# Antibody Fv variants against a DUF4911 domain-containing protein

The target was a DUF4911 domain-containing protein from Desulfuromonadia.

Target sequence (residues cited without a prefix): MIEQGEITRYFQLERRDLVYLKFIVEAYEGLATLSTADRERGIVVISYHRHFAEDLDALLTALGTEIALQEVTGMENLLHA

Starting Fv (heavy chain H: and light chain L:, each numbered sequentially): VH: QVQLQESGPGLVKPSETLSLTCTVSGFSIRNHFWHWVRQAPGKGLEWLGVILPRGVTFYNTPFTSRLTISVDTSKNQFSLKLSSVTAADTAVYYCARLSSRGLLHWGQGTLVTVSS VL: EIVLTQSPDFQSVTPKEKVTITCRASQSVLGYLHWYQQKPDQSPKLLIKHASTLVSGIPSRFSGSGSGTDFTLTINSLEAEDAATYYCQQSLLPPRTFGQGTKLEIK

Computed backbone of the complex, before any changes:
């Protein structure tokens, strides 16, 4: 049996919103990790275990009503370019 | 149209618990940030706290030991409990929702008086 | 906690004049500063969000400016209906503090 379940998602947002996003995500102890993939472009990486997917989706939905938070795909290819 | 309406007792005795409920209509309460703000007579606005999805809360520092904010999704309501009240807790209490970081949707407000 | 200090606390103004209210934060709030209007016996009303963005339905005579620690609300031709108390509020970090308020009255 392979332990699986880490989900990694990339989001683009205004750079000024990075502090807010980090503060809010970190208030959910152990829910997810957030790191900056491209500070200049405002791209972050959010990683979490699939057991927390419902909680993370609820949080991201609420955050999307407060900040311009756009999920992006294919970021690993763009980051290597 | 989003509407928020506060309800609860208008009079609370000192040392007891002030309890208010905000009923949300026209919008689902799920997956949003919900705030409480108060205003003592003749005074300014004072932010009390917020509840985020799945029950994460932030409280204003003076209230961390006395304040509880909770959500009941089945009733589309969120609530405030403030314990050990004194006359200093007499105020109009507002519930509110964020829109683009600002508090765009406010309830009508309800006066709660703390008196013997 | 981030303390917001408004100036002036009170101002008596003549209609059609330009009115300026300031808000100073004890530490940078970047652009996460909002302005509210509150008339007697009413709930607060959001006027300006993110320092300078006018909320839909608010008259264009209201404007906001600033970033970091120093912010300004301007009413560029005061009307009688603008008599109210005005509050700034920051939303960068909890607690989401308000300024102490600025009361405008008509002469």
């Amino acid at each position: 049996m392979i332990e699986q379940g880490e989900i990694t998602r990339y989001f683009q947002l205004e750079r000024r919103d990075l502090v807010y996003l980090k503060f809010i995500v970190e208030a959910y102890e152990g829910l997810a990790t957030l790191s900056t993939a491209d500070r200049e472009r405002g791209i972050v990486v959010i990683s979490y275990h699939r057991h927390f997917a419902e909680d993370l989706d609820a949080l991201l939905t609420a955050l999307g009503t407060e900040i311009a938070l756009q999920e992006v795909t294919g970021m690993e290819n763009l980051l290597h370019a | 149209q989003v509407q928020l309406q506060e309800s609860g007792p208008g009079l609370v005795k000192p040392s007891e618990t002030l309890s208010l409920t905000c009923t949300v209509s026209g919008f689902s309460i799920r997956n949003h940030f919900w705030h409480w703000v108060r205003q003592a007579p003749g005074k300014g606005l004072e932010w009390l706290g917020v509840i985020l999805p799945r029950g994460v809360t932030f409280y204003n520092t003076p209230f961390t030991s006395r304040l509880t904010i909770s959500v009941d999704t089945s009733k589309n309501q969120f609530s405030l409990k403030l314990s050990s009240v004194t006359a200093a807790d007499t105020a109009v209490y507002y519930c509110a929702r964020l829109s683009s970081r600002g508090l765009l949707h406010w309830g009508q407000g309800t006066l709660v008086t703390v008196s013997s | 906690e981030i303390v917001l200090t408004q100036s002036p606390d009170f101002q008596s103004v003549t209609p059609k004049e330009k009115v300026t209210i300031t808000c100073r934060a004890s530490q940078s709030v970047l652009g996460y500063l909002h302005w509210y209007q509150q008339k007697p016996d009413q709930s607060p009303k959001l006027l300006i969000k993110h320092a300078s963005t006018l909320v839909s339905g608010i008259p264009s005579r209201f404007s906001g400016s600033g970033s970091g620690t120093d912010f300004t609300l301007t009413i560029n031709s005061l009307e009688a209906e603008d008599a109210a108390t005005y509050y700034c509020q920051q939303s960068l970090l909890p607690p989401r503090t308000f300024g102490q308020g600025t009361k405008l009255e008509i002469k």

All structures and outcomes reflect a computational view of the interface, not laboratory measurements.

## Design 1: H:P53Y

H:P53Y replaced a CDR-H2 proline that rested against A58, L59 and A62 and hydrogen-bonded to Y28 through its backbone. The design was predicted to fall behind the incumbent, the starting Fv. No reliable binding geometry emerged, possibly because tyrosine was too large to sit so close to the target helix.

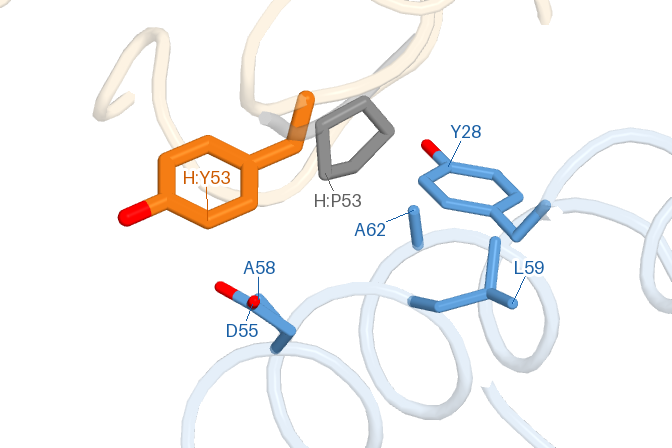
H:P53Y near Y28, A58, L59 and A62, with the old side chain in gray, the new one in orange and target residues in blue. These views use one predicted model apiece and draw its polar contacts as dashes; a bond that most other predictions lack is treated as absent in the text.

## Design 2: H:R101K

H:R101K exchanged a CDR-H3 arginine that contacted I67 for lysine. Predicted binding was weaker. The new contacts were uncertain, but because lysine retained the positive charge, the reach or guanidinium group of arginine may have mattered.

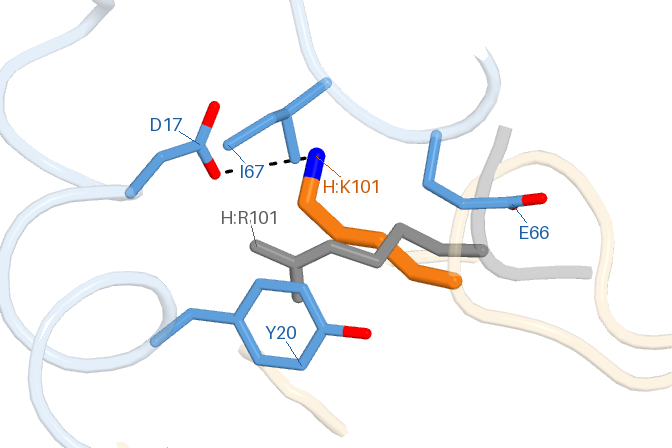
H:R101K with target residues D17, Y20, E66 and I67.

## Design 3: H:V56W

H:V56W enlarged a CDR-H2 valine that lay against Y28. Taken on its own, the mutation appeared to disfavor modelled binding. The Fv could not be placed with confidence; the indole may have needed more room than was available beside Y28.

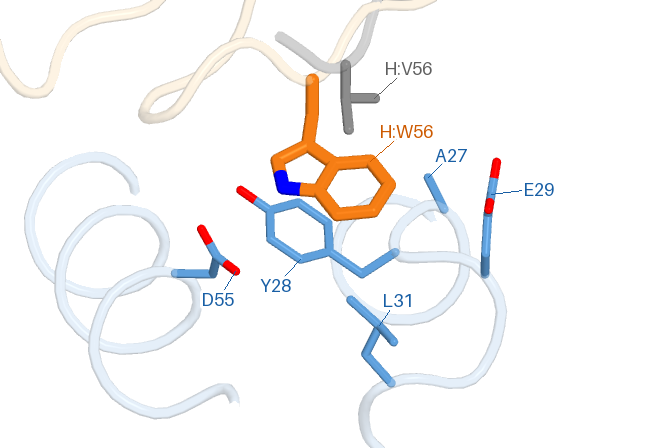
H:V56W with target residues A27, Y28, E29, L31 and D55.

## Design 4: H:F58L

H:F58L removed a CDR-H2 aromatic ring that touched F23, I24 and A27. The design was predicted to be about level with the incumbent and was not retained. Leucine reached only F23, and the hydrogen bond from L:R96 to Y20 disappeared. New contacts of H:F33 with I24, H:V56 with A27 and L:L30 with R16 may have offset these losses.

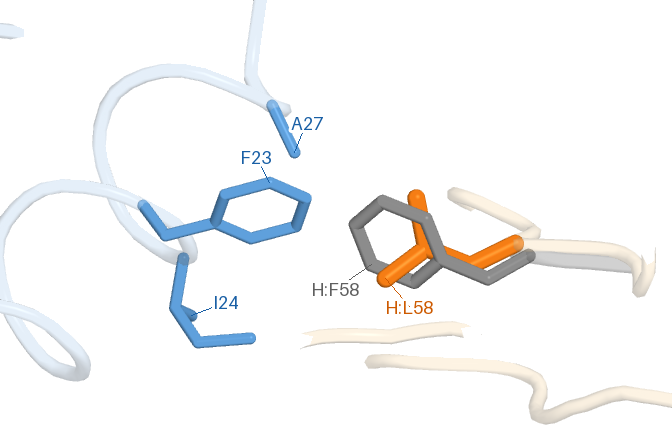
H:F58L beside target residues F23, I24 and A27.

## Design 5: H:P53M

H:P53M put a flexible hydrophobic side chain where proline had met Y28, A58, L59 and A62. Computed binding was weaker than for the incumbent. The complex was poorly defined, suggesting that hydrophobicity could not substitute for the compact proline ring.

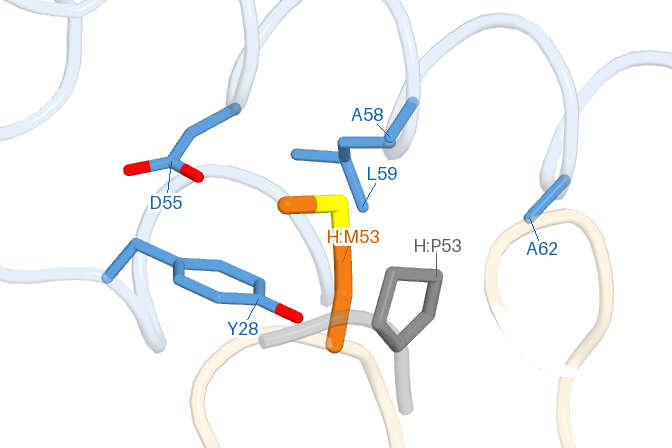
H:P53M with target residues Y28, A58, L59 and A62.

## Design 6: H:L52I

H:L52I replaced a CDR-H2 leucine, in contact with I24 and Y28, with its isomer. By itself, the mutation was predicted to disfavor binding. No dependable contacts could be assigned. With side-chain volume conserved, branching nearer the backbone may have disturbed the fit.

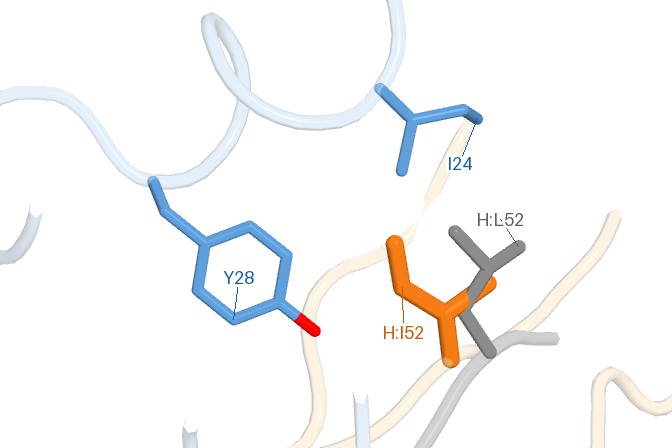
H:L52I beside target residues I24 and Y28.

## Design 7: H:L52W

H:L52W introduced tryptophan where the same leucine had touched I24 and Y28. This design was expected to trail the incumbent. Its placement on the target was uncertain, plausibly because a rigid double ring crowded a site suited to leucine.

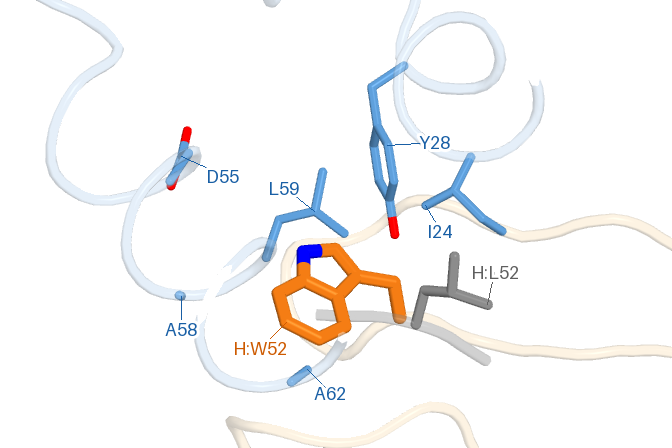
H:L52W with target residues I24, Y28, L59 and A62.

## Design 8: H:L52G

H:L52G eliminated the side chain that faced I24 and Y28. Modelled binding was weaker than for the incumbent, and no trustworthy arrangement was obtained. Lost hydrophobic contact or a looser backbone could have been responsible. Together, the substitutions here suggested a need for both the size and the shape of leucine.

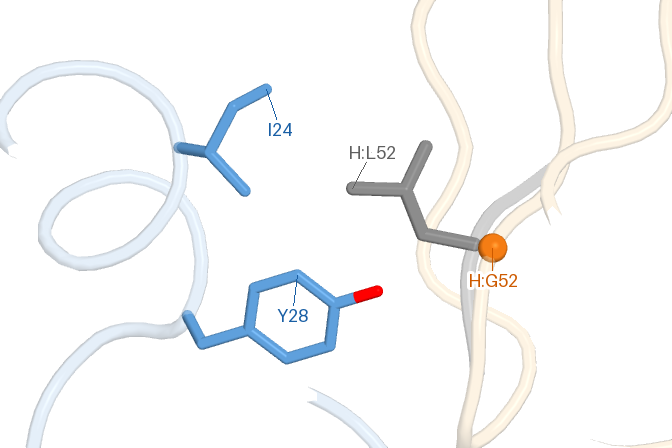
H:L52G beside target residues I24 and Y28.

## Design 9: H:P53W

H:P53W substituted tryptophan for the proline adjoining Y28, A58, L59 and A62. In isolation, it appeared to impair predicted binding. The binding mode was unresolved; as with tyrosine and methionine, added bulk and lost backbone restraint were both plausible causes.

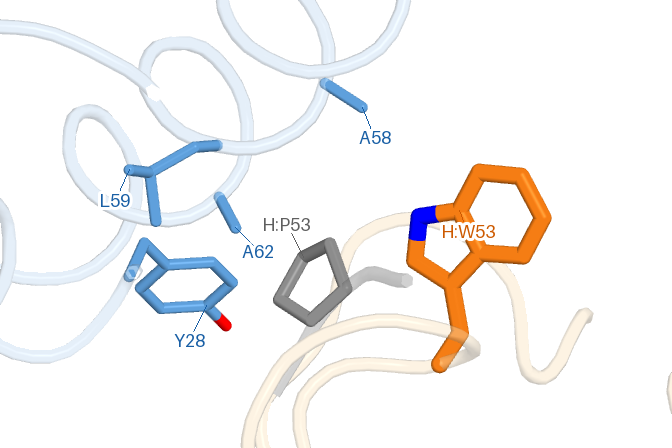
H:P53W with target residues Y28, A58, L59 and A62.

## Design 10: H:R54G

H:R54G removed a CDR-H2 arginine that lay against D55 and formed a salt bridge with it. The design was predicted to come out far ahead and became the incumbent.

Glycine made only marginal contact with D55. Elsewhere, H:R30 gained a salt bridge with E54, and H:R101 a backbone-to-backbone hydrogen bond with T65. L:Y32 gained contact with Y20 but lost its packing against R16 and its hydrogen bonds to the R16 and D17 backbones. An exposed salt bridge often contributes little, and a small, flexible residue next to H:P53 may have let the loops settle more favorably.

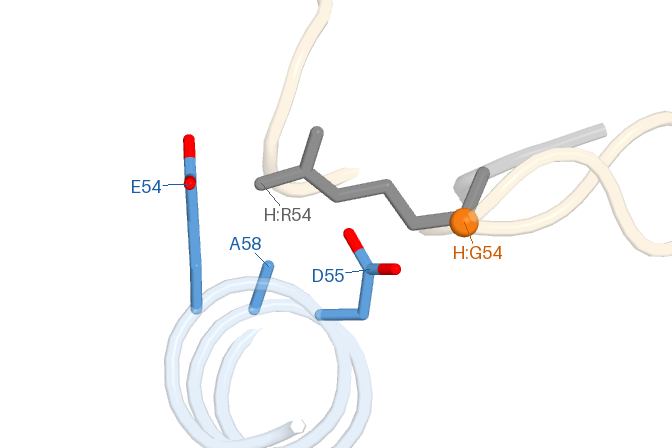
H:R54G with target residues E54, D55 and A58.

## Design 11: L:P94S

L:P94S, made on the H:R54G background, replaced a CDR-L3 proline that sat against F23. Predicted binding was much weaker. Contacts for serine could not be established, but a small polar residue probably offered neither the nonpolar surface nor the loop rigidity of proline.

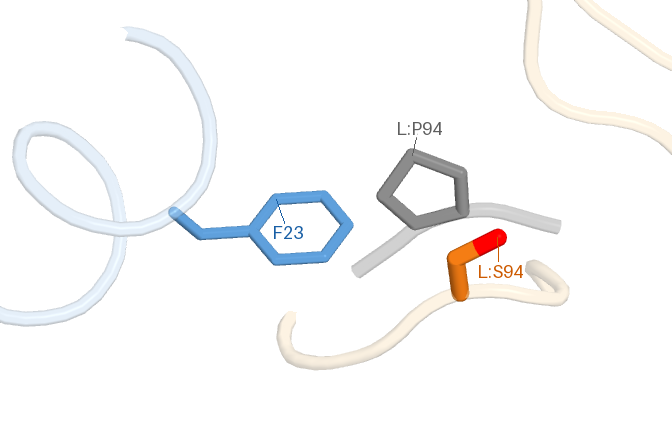
L:P94S beside target residue F23.

## Design 12: H:P53L

H:P53L placed leucine where proline still bonded to Y28 through its backbone and touched A58, L59 and A62. This mutation alone appeared to strongly disfavor computed binding. The model gave no reliable complex, again suggesting that the site needed a compact residue, a constrained backbone or both.

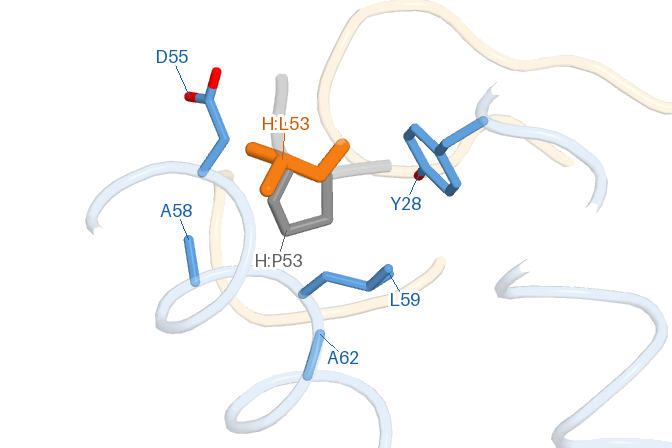
H:P53L with target residues Y28, A58, L59 and A62.

## Design 13: L:P94W

L:P94W exchanged the proline contacting F23 for tryptophan. The design was predicted to rank behind the incumbent. Tryptophan reached both F23 and I24, but L:L93 lost contact with F23, as did L:Y32 with Y20. The larger ring seemingly made its contacts at the expense of other light-chain residues.

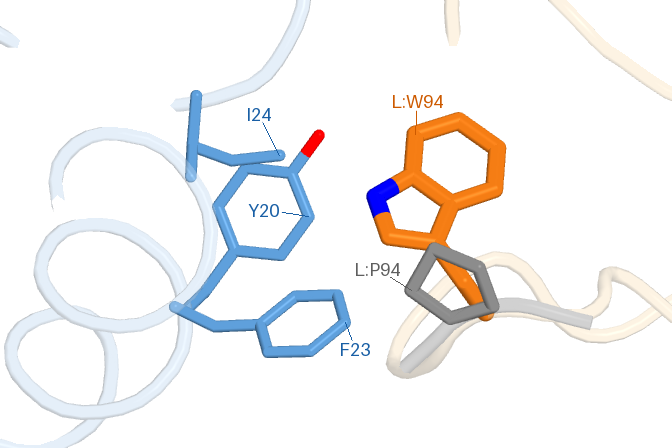
L:P94W with target residues Y20, F23 and I24.

## Design 14: H:L98S

H:L98S replaced a CDR-H3 leucine that only grazed E66. Predicted binding was stronger, and this design, which also carried H:R54G, became the incumbent.

Serine hydrogen-bonded to E66, as did the H:S99 backbone. H:S100 gained a backbone-to-backbone hydrogen bond with T65, and H:R101 a salt bridge with D17. Hydrogen bonds from H:S99 to the T65 backbone and from H:R101 to the G64 and T65 backbones were lost. A small hydroxyl-bearing residue probably suited the E66 carboxylate better than leucine and allowed the loop to rearrange.

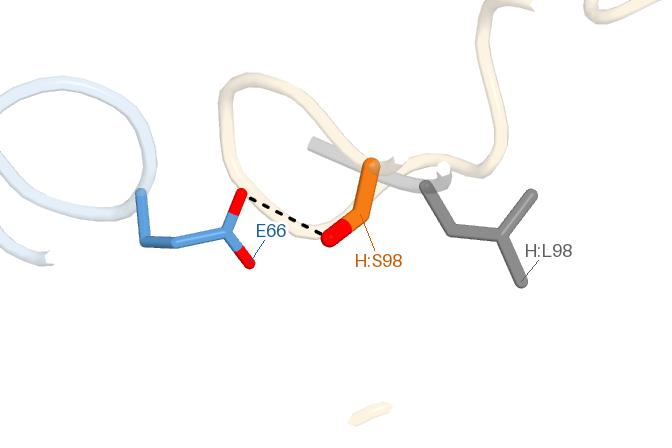
H:L98S beside target residue E66.

## Design 15: H:R30Y

H:R30Y changed a CDR-H1 arginine that, in the incumbent, rested against E54. On its own, the mutation appeared roughly neutral for modelled binding and was not kept. Tyrosine preserved the E54 contact, touched A58 and hydrogen-bonded to D55. These added contacts did not explain the unchanged ranking.

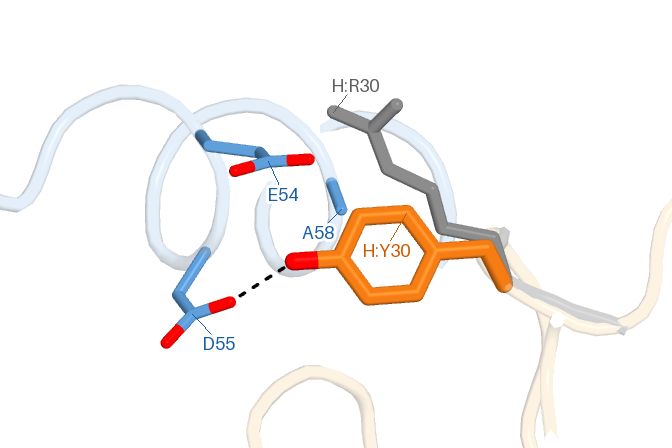
H:R30Y with target residues E54, D55 and A58.

## Design 16: H:R101F

H:R101F replaced the arginine that now formed a salt bridge with D17 and leaned on Y20. The design was predicted to fall far behind the incumbent. Phenylalanine contacted D17, Y20, E66 and I67, and its backbone hydrogen-bonded to E66. However, the D17 salt bridge was lost, along with that between L:R96 and E66 and the packing of L:Y32 against R16 and L:L93 against Y20. Extra nonpolar contact probably could not compensate for depriving the carboxylates of their charged partners.

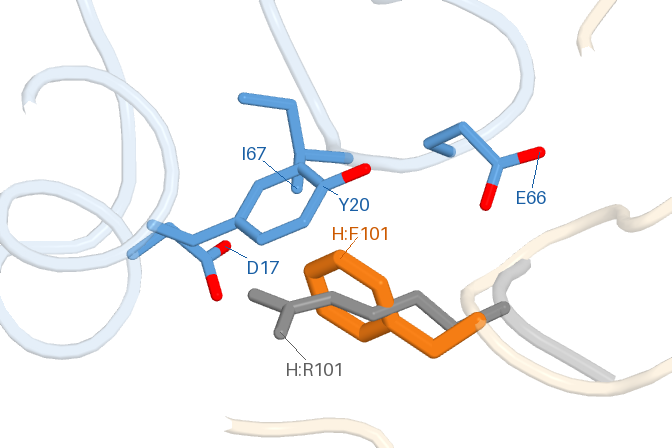
H:R101F with target residues D17, Y20, E66 and I67.

## Design 17: H:S99I

H:S99I altered a CDR-H3 serine whose backbone hydrogen-bonded to E66. Computed binding was about the same, and the incumbent was retained. Isoleucine merely brushed T65 and E66 and lacked that bond, suggesting that this position contributed little.

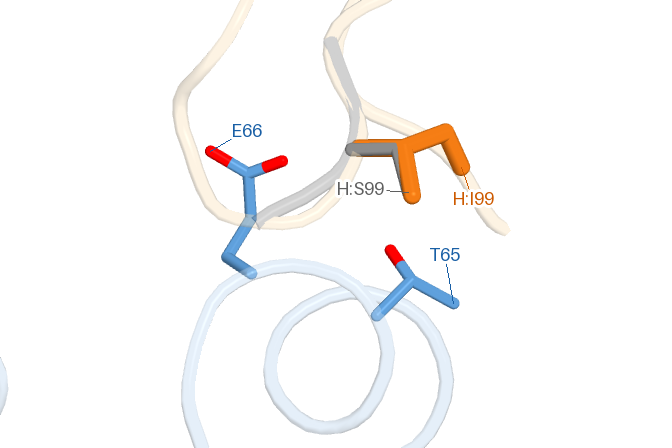
H:S99I beside target residues T65 and E66.

## Final design and target preferences

The best design overall was design 14, carrying H:R54G and H:L98S. It was predicted to bind far better than the starting Fv, and its interface was modelled with confidence.

Final Fv: VH: QVQLQESGPGLVKPSETLSLTCTVSGFSIRNHFWHWVRQAPGKGLEWLGVILPGGVTFYNTPFTSRLTISVDTSKNQFSLKLSSVTAADTAVYYCARSSSRGLLHWGQGTLVTVSS VL: EIVLTQSPDFQSVTPKEKVTITCRASQSVLGYLHWYQQKPDQSPKLLIKHASTLVSGIPSRFSGSGSGTDFTLTINSLEAEDAATYYCQQSLLPPRTFGQGTKLEIK

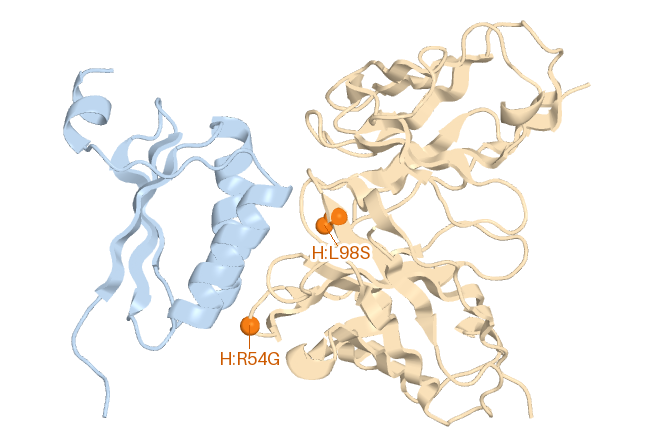
The final complex, with the target in pale blue, the Fv in pale orange and side chains that differ from the start as orange spheres.

The predictions favored closely fitted nonpolar residues against the target helices: leucine at H:52 against I24, proline at H:53 against A58, L59 and A62, valine at H:56 against Y28, and proline at L:94 against F23. Either phenylalanine or leucine served at H:58, while glycine was much preferred to arginine at H:54.

Near the acidic residues E66 and D17, they favored a small hydrogen-bond donor at H:98 and arginine at H:101, respectively. H:30 and H:99 each tolerated the one substitution tried. H:N31, H:F33, L:Y32, L:L93 and L:R96 also contacted the target but were not varied.

The predictions argued against adding bulk at H:52, H:53 or H:56, reshaping or removing the H:L52 side chain, and replacing H:P53, L:P94 or H:R101. Additional contacts at a mutated residue were a poor guide to predicted binding, particularly when contacts elsewhere were lost.